Designing a minibinder for an EthD domain protein

The target is an EthD domain-containing protein from an uncultured Rubrobacteraceae bacterium.

Target sequence: MTKAMFTLYRRTDMSGDQFRDYWQNTHALIAVKMPGLKKYVQNHALATEEGEPPIAGIAEVYFDSVETMQDALSSPEGEAAIADLQNFTDAEKTTTVVVDEVEVV

Starting binder, a helical chain of 74 residues: NKSRKERRKEAKSVFRKNKRRFRKLRGRATDEEIEELEELLDEAEELIEEGDYDATERTQIDILGIFLKIRIRQ

In silico complex, binder last:
């Protein structure tokens, strides 16, 4: 199964709670509409004694293939999900990687 | 366990879609991104002609990464 991982950074004009609420309760409803999406995982970074970490979270989107992933990301639903990133993330800092997941245990 | 014929067909399909996607995204890309995408698309075409579909897939994953960067920025 093919997975893309997005490293997300919080906008400096948003609190950590505002970032987490928007991602979980608003952005997720947009992202899950992507055609062919098999699994969507949000990894919310935990705050520490130093405050909010630089990386606010990691999103994982699962597809059957690289072709299905590219088709989904190019669909109207995929375009909406990507465009929505600007509403809660520092989009210029977002990084992506396409991976083949190996579950060891 | 796809046949080579099936792999070639899939590689060509992805290639044609990526050429179309590049055309649509070109106006949002930097000069450096345009040059990189042109080189990667040329490389993918050559690899398809050579029948190296594993290398083709790796090249087309690189193209996807650049498309995502462009779309996310804007």
């Amino acid at each position: 199964m093919t997975k893309a991982m997005f490293t997300l950074y919080r906008r400096t004009d948003m609190s950590g709670d505002q970032f987490r609420d928007y991602w979980q309760n608003t952005h997720a409803l947009i992202a899950v509409k992507m055609p062919g999406l098999k699994k969507y995982v949000q990894n919310h970074a935990l705050a520490t004694e130093e405050g909010e970490p630089p990386i606010a979270g990691i999103a994982e989107v699962y597809f059957d293939s690289v072709e299905t992933m590219q088709d989904a990301l190019s669909s109207p639903e995929g375009e909406a999900a990507i465009a929505d990133l600007q509403n809660f993330t520092d989009a210029e800092k977002t990084t992506t990687v396409v991976v083949d997941e190996v579950e060891v245990v | 366990n796809k046949s080579r014929k099936e792999r070639r067909k899939e590689a060509k399909s992805v290639f044609r879609k990526n050429k179309r996607r590049f055309r649509k995204l070109r106006g949002r890309a930097t000069d450096e991104e345009i040059e990189e995408l042109e080189e990667l698309l040329d490389e993918a075409e050559e690899l398809i002609e050579e029948g190296d579909y594993d290398a083709t897939e790796r090249t087309q994953i690189d193209i996807l990464g650049i498309f995502l960067k462009i779309r996310i920025r804007q």

The target's site includes helical residues such as Val66, Glu67, Gln70, Asp71, Leu73, Ser74 and Ile82, and strand residues Phe6, Thr96 and Val98. The binder faces it with helices 1 and 3. All structures and binding effects here, however plausible, are computed rather than measured. Each variant is compared with the baseline, the best design so far, and mutations are always in the binder.

1. Problem: Lys17 forms salt bridges with target Glu67 and Asp71, while Arg71 hydrogen-bonds to target Ser74 and the Leu73 backbone and rests against Ser74 and Ile82. What follows from Lys17 to His with Arg71 to Gln? Solution: The pair is expected to reduce affinity and is dropped. His17 meets Gln70 and hydrogen-bonds to Asp71 but forms no salt bridges, Gln71 loses Ser74, and binder Arg21 shifts from Asp71 to Glu79. Removing positive charge near acidic residues may hurt, though neither mutation is isolated.

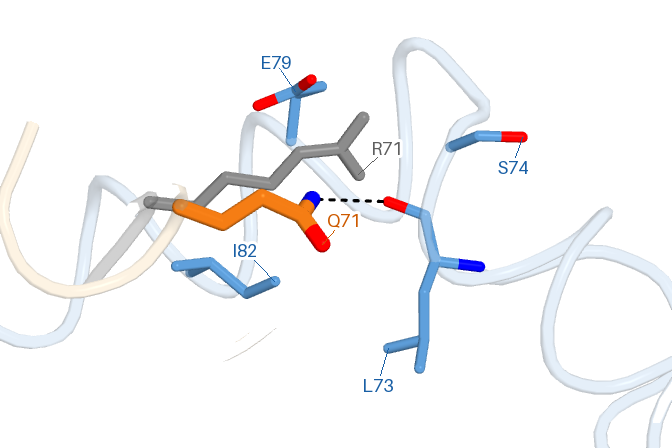
Arg71 to Gln near target Leu73, Ser74, Glu79 and Ile82, with the old side chain gray, the new one orange and target residues blue. Throughout, dashed lines are the polar contacts of just the one model drawn; the description keeps to bonds found in a majority of the models.

2. Problem: Val14, in helix 1, lies against target Glu67. What does Val14 to Ile do? Solution: Predicted affinity is about the same, so Val14 stays. Isoleucine touches the same residue, while binder Lys17 gains contact with Asp71 and binder Ile72 loses Leu85.

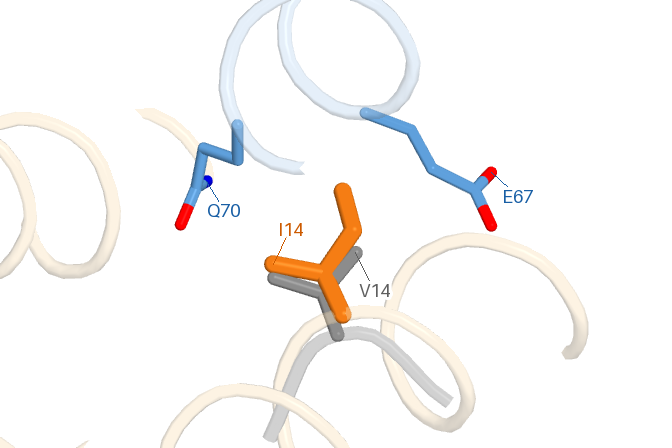
Val14 to Ile, with target Glu67 and Gln70.

3. Problem: Gly65, in helix 3, only grazes target Thr96. How does Gly65 to Ser fare? Solution: The model sees no real change, and the baseline stands. Serine is probably too short to add much, since it too scarcely reaches Thr96. Binder Arg71 also loses Ser74.

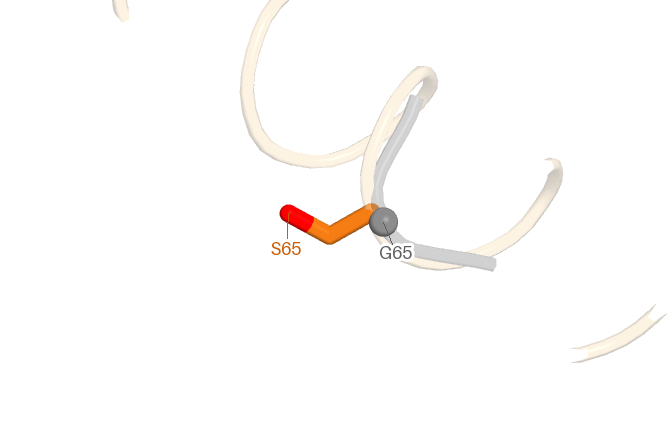
Gly65 to Ser, with no target residue near enough to draw.

4. Problem: Leu64, in helix 3, rests on target Gln70. What happens with Leu64 to Asp? Solution: A large predicted loss rules it out. The model cannot place the binder with confidence, so new contacts are unknown. A short, charged side chain may be costly to bury here.

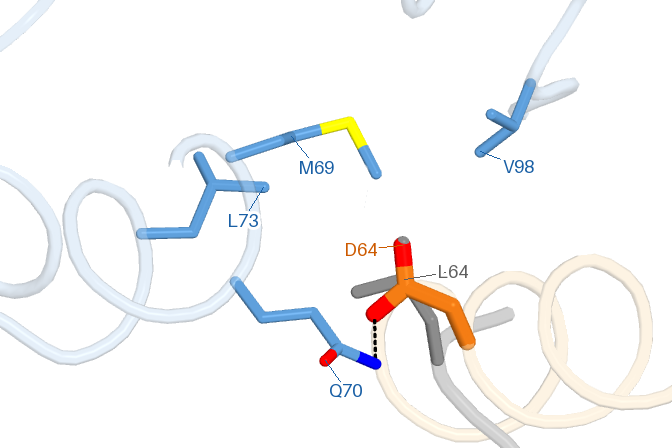
Leu64 to Asp, with target Met69, Gln70, Leu73 and Val98.

5. Problem: At the same contact with target Gln70, what about Leu64 to Arg? Solution: This variant is far less likely to bind, by the model, and is discarded. Again no reliable pose emerges. The position seems to reject either charge, plausibly because target Met69, Leu73 and Val98 make its surroundings nonpolar.

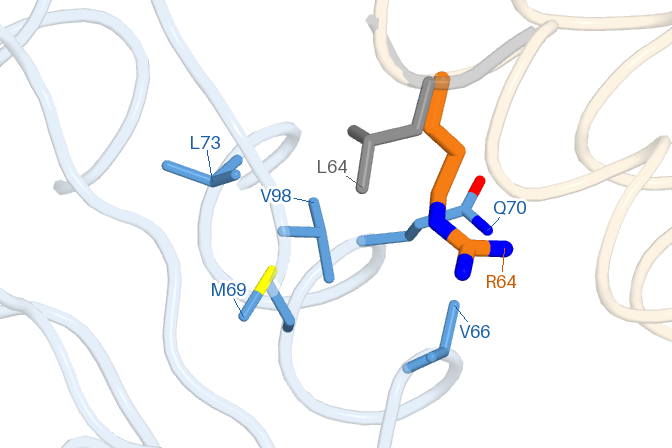
Leu64 to Arg, overlaid on the earlier design's pose, with target Val66, Met69, Gln70, Leu73 and Val98.

6. Problem: Gly65 still makes only glancing contact with target Thr96. What does Gly65 to Leu bring? Solution: It is expected to enhance affinity and joins the baseline. Leu65 packs against Thr96, apparently spanning a gap that glycine and serine leave open. Leucine also favors a helix more than glycine does.

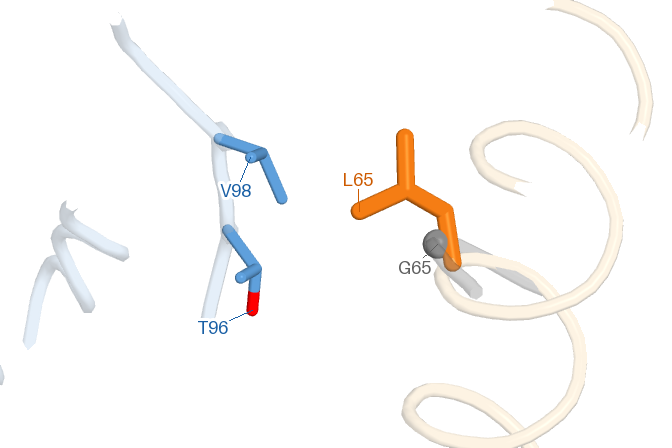
Gly65 to Leu, with target Thr96 and Val98.

7. Problem: Glu35, in helix 2, has no consistent contact with the target. What is the effect of Glu35 to Ala? Solution: The prediction is essentially unchanged, and Glu35 remains. Alanine makes no lasting contact either, as suits a position outside the interface.

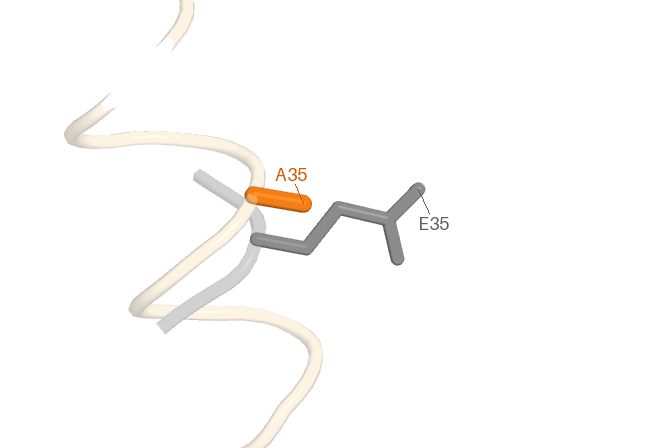
Glu35 to Ala, with no target residue within drawing range.

8. Problem: Glu10, in helix 1, just brushes target Glu67. How does the charge reversal Glu10 to Lys turn out? Solution: Expected affinity holds level, and the mutation is not kept. Lys10 also only skims Glu67, so its opposite charge is probably too loosely placed to matter.

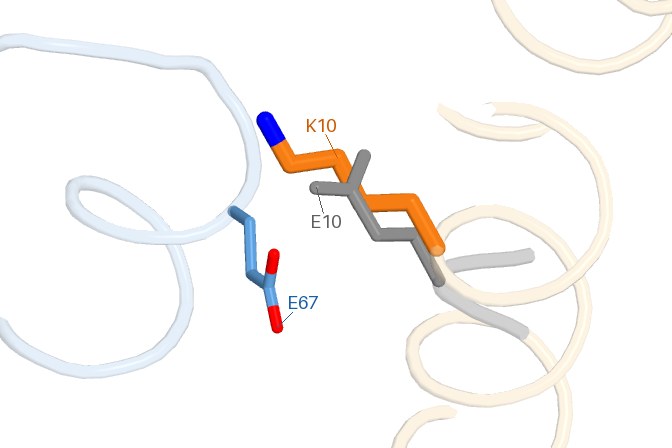
Glu10 to Lys, with target Glu67.

9. Problem: Arg21 lies along target Gln70, forms a salt bridge with Asp71 and hydrogen-bonds to Ser74, while Leu64 also touches Gln70. What comes of Arg21 to Thr with Leu64 to Ser? Solution: The result is a predicted loss, leaving the baseline in place. Ser64 keeps contact with Gln70 and adds a hydrogen bond, but Thr21 hardly reaches even Ser74. Lost polar links, lost nonpolar bulk or both could be responsible.

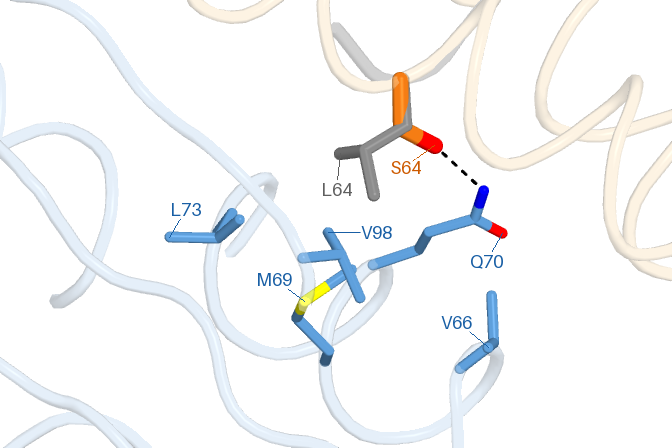
Leu64 to Ser, with target Val66, Met69, Gln70, Leu73 and Val98.

10. Problem: Leu68, in helix 3, sits against target Phe6 and Leu73. What does Leu68 to Val change? Solution: The variant is about as likely to bind, by the model, and Leu68 is retained. Valine only grazes Phe6, Leu73 and Thr96, but binder Leu64 picks up Met69 and binder Ile72 picks up Ile82, which may compensate.

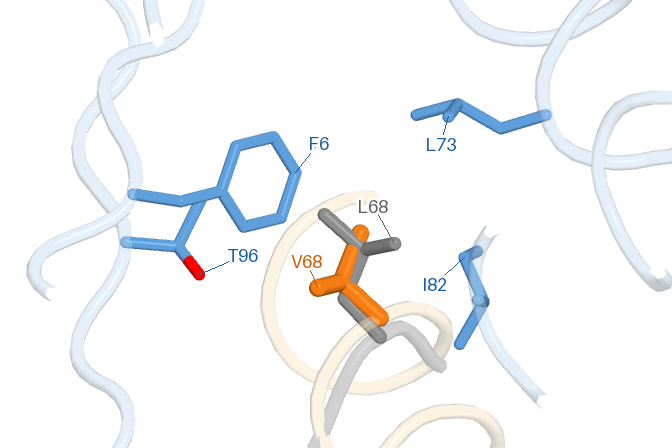
Leu68 to Val, with target Phe6, Leu73, Ile82 and Thr96.

11. Problem: Arg21, in helix 1, engages target Gln70, Asp71 and Ser74. How does Arg21 to Lys compare? Solution: It is expected to reduce affinity, so arginine stays. Lys21 merely brushes Ser74 and Glu79, while binder Leu64 trades Gln70 for Met69 and binder Glu57 meets Val66. Charge alone seems insufficient: arginine's reach and broad hydrogen-bonding tip probably let it link several partners.

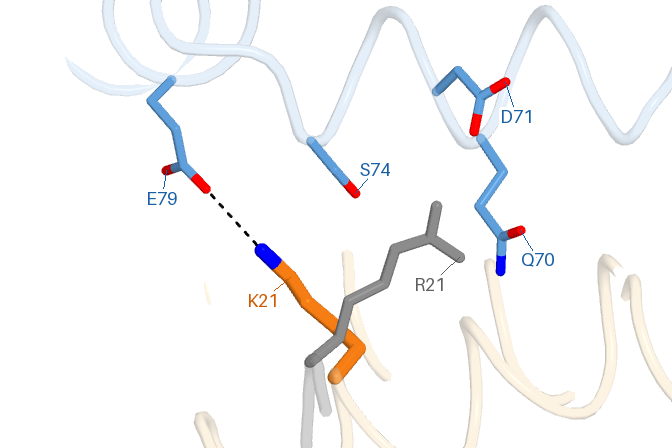
Arg21 to Lys, with target Gln70, Asp71, Ser74 and Glu79.

12. Problem: Leu64 leans on target Gln70. What results from Leu64 to Phe? Solution: This is a predicted gain, and Phe64 enters the baseline. The ring keeps Gln70 and extends to Met69 and Leu73. A large, uncharged side chain likely covers this nonpolar patch more fully, consistent with the losses for aspartate and arginine.

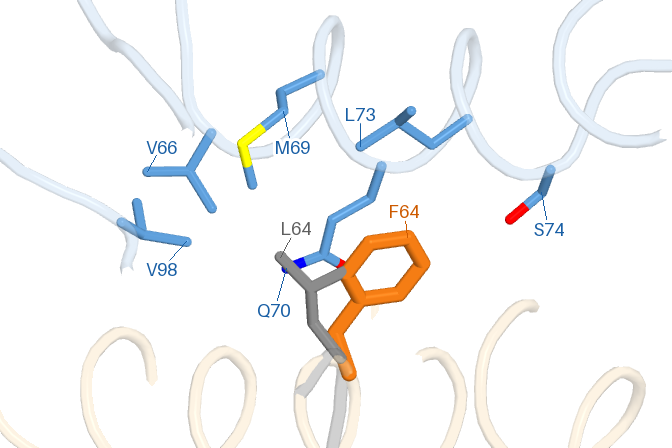
Leu64 to Phe, with target Val66, Met69, Gln70, Leu73, Ser74 and Val98.

13. Problem: Val14 contacts target Glu67, and Glu57, in helix 3, contacts target Val66. What do Val14 to Ile and Glu57 to Leu do together? Solution: They are expected to enhance affinity greatly, and both are carried forward. Each keeps its partner, while binder Gln60 gains a backbone hydrogen bond with Gln70 and binder Ile72 packs against Leu85. Leucine plausibly suits nonpolar Val66 better than glutamate, but this variant cannot divide the credit.

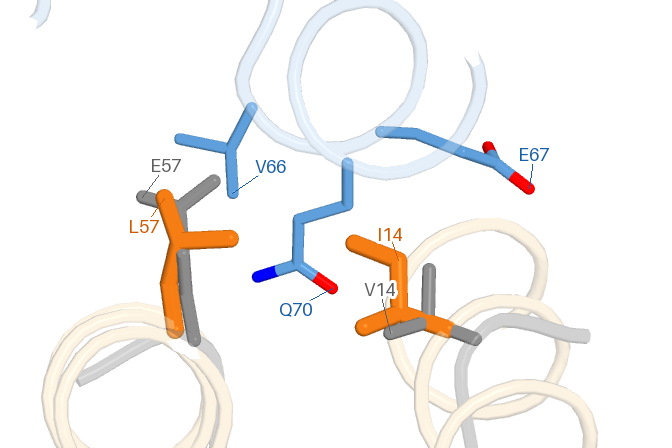
Val14 to Ile and Glu57 to Leu, with target Val66, Glu67 and Gln70.

14. Problem: Ile14 now rests against target Glu67. Where does Ile14 to Ala lead? Solution: The variant is less likely to bind, by the model, and is set aside. Ala14 still touches Glu67, but binder Ser13 loses its hydrogen bond there and Lys17 no longer packs on Asp71. New contacts from binder Arg21 and Phe64 apparently fail to compensate. Isoleucine may help seat helix 1.

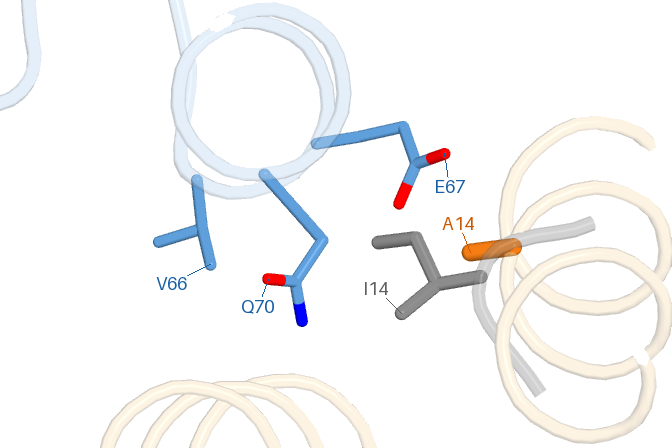
Ile14 to Ala, with target Val66, Glu67 and Gln70.

15. Problem: Ser13, in helix 1, hydrogen-bonds to target Glu67. What happens on changing Ser13 to Asp? Solution: Affinity is expected to fall, so Ser13 is kept. Asp13 gives up the hydrogen bond and puts a negative charge beside Glu67, where repulsion is likely.

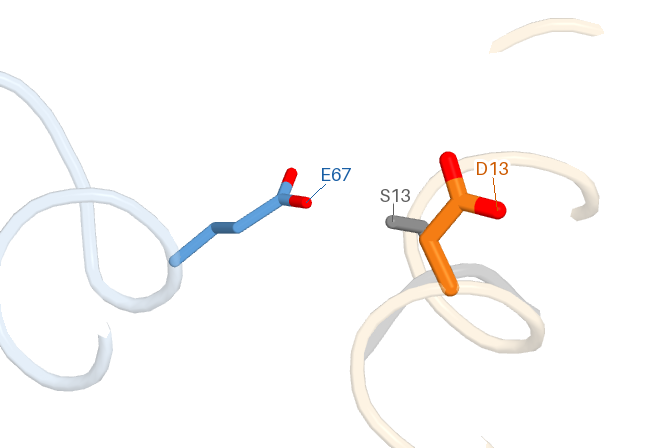
Ser13 to Asp, with target Glu67.

16. Problem: Ile14 packs against target Glu67. What does the reversion Ile14 to Val do in this baseline? Solution: It brings a large predicted loss, and Ile14 stays. Valine still touches Glu67, and binder Phe64 and Leu68 add contacts, but the backbone hydrogen bond between binder Gln60 and target Gln70 disappears. Ile14 thus appears to matter here, although it was neutral in variant 2. The contacts do not explain why valine fares worse than alanine.

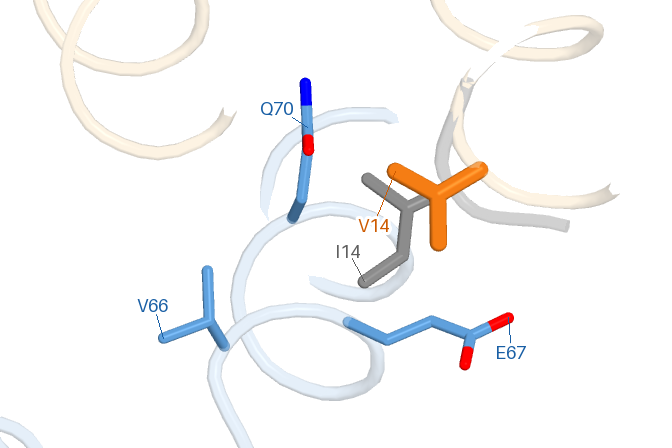
Ile14 to Val, with target Val66, Glu67 and Gln70.

17. Problem: Ile61, in helix 3, touches target Val66 and Val98, and Leu65 touches target Thr96. What is the outcome of Ile61 to Leu with Leu65 to Ile? Solution: The swap is expected to reduce affinity and is not adopted. Leu61 keeps both partners, but Ile65 scarcely reaches Thr96. Binder Phe64 and Leu68 gain contacts, while Gln60 loses its backbone hydrogen bond. Side-chain branching may matter, though the two effects cannot be separated.

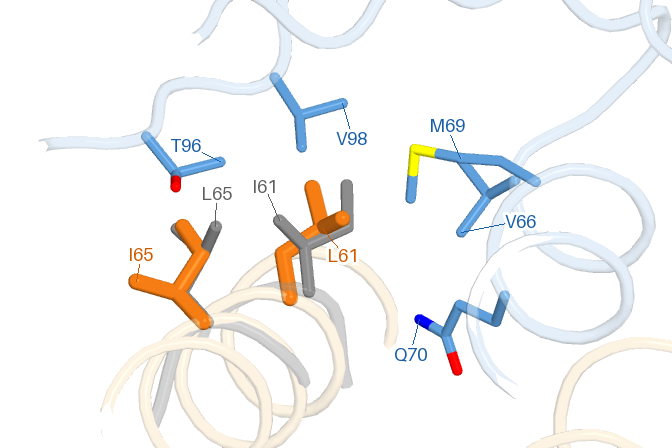
Ile61 to Leu and Leu65 to Ile, with target Val66, Met69, Gln70, Thr96 and Val98.

The best design overall is variant 13, which carries Val14 to Ile, Glu57 to Leu, Leu64 to Phe and Gly65 to Leu. By the model, it is far more likely to bind than the start, and its interface is predicted with confidence.

Final sequence: NKSRKERRKEAKSIFRKNKRRFRKLRGRATDEEIEELEELLDEAEELIEEGDYDATLRTQIDIFLIFLKIRIRQ

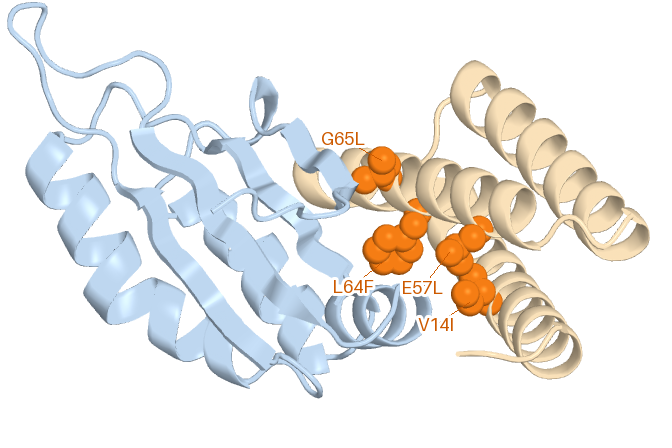
The whole final complex, with the target pale blue, the binder pale orange and side chains that differ from the start as orange spheres.

For this target, the predictions favor a nonpolar face on binder helix 3: Leu57 and Ile61 at target Val66, Phe64 at Gln70 and Leu73, and Leu65 reaching Thr96. Binder Leu68 and Ile72 cover target Phe6, with valine tolerated at 68, and Arg71 bonds to the target's Leu73 backbone. On helix 1, they favor Ser13 and Ile14 against target Glu67, Lys17 between Glu67 and Asp71, and Arg21 linking Gln70, Asp71 and Ser74.

They argue against charge at binder position 64, aspartate at 13, lysine in place of Arg21, and a smaller residue at 14 once the other favored mutations are present.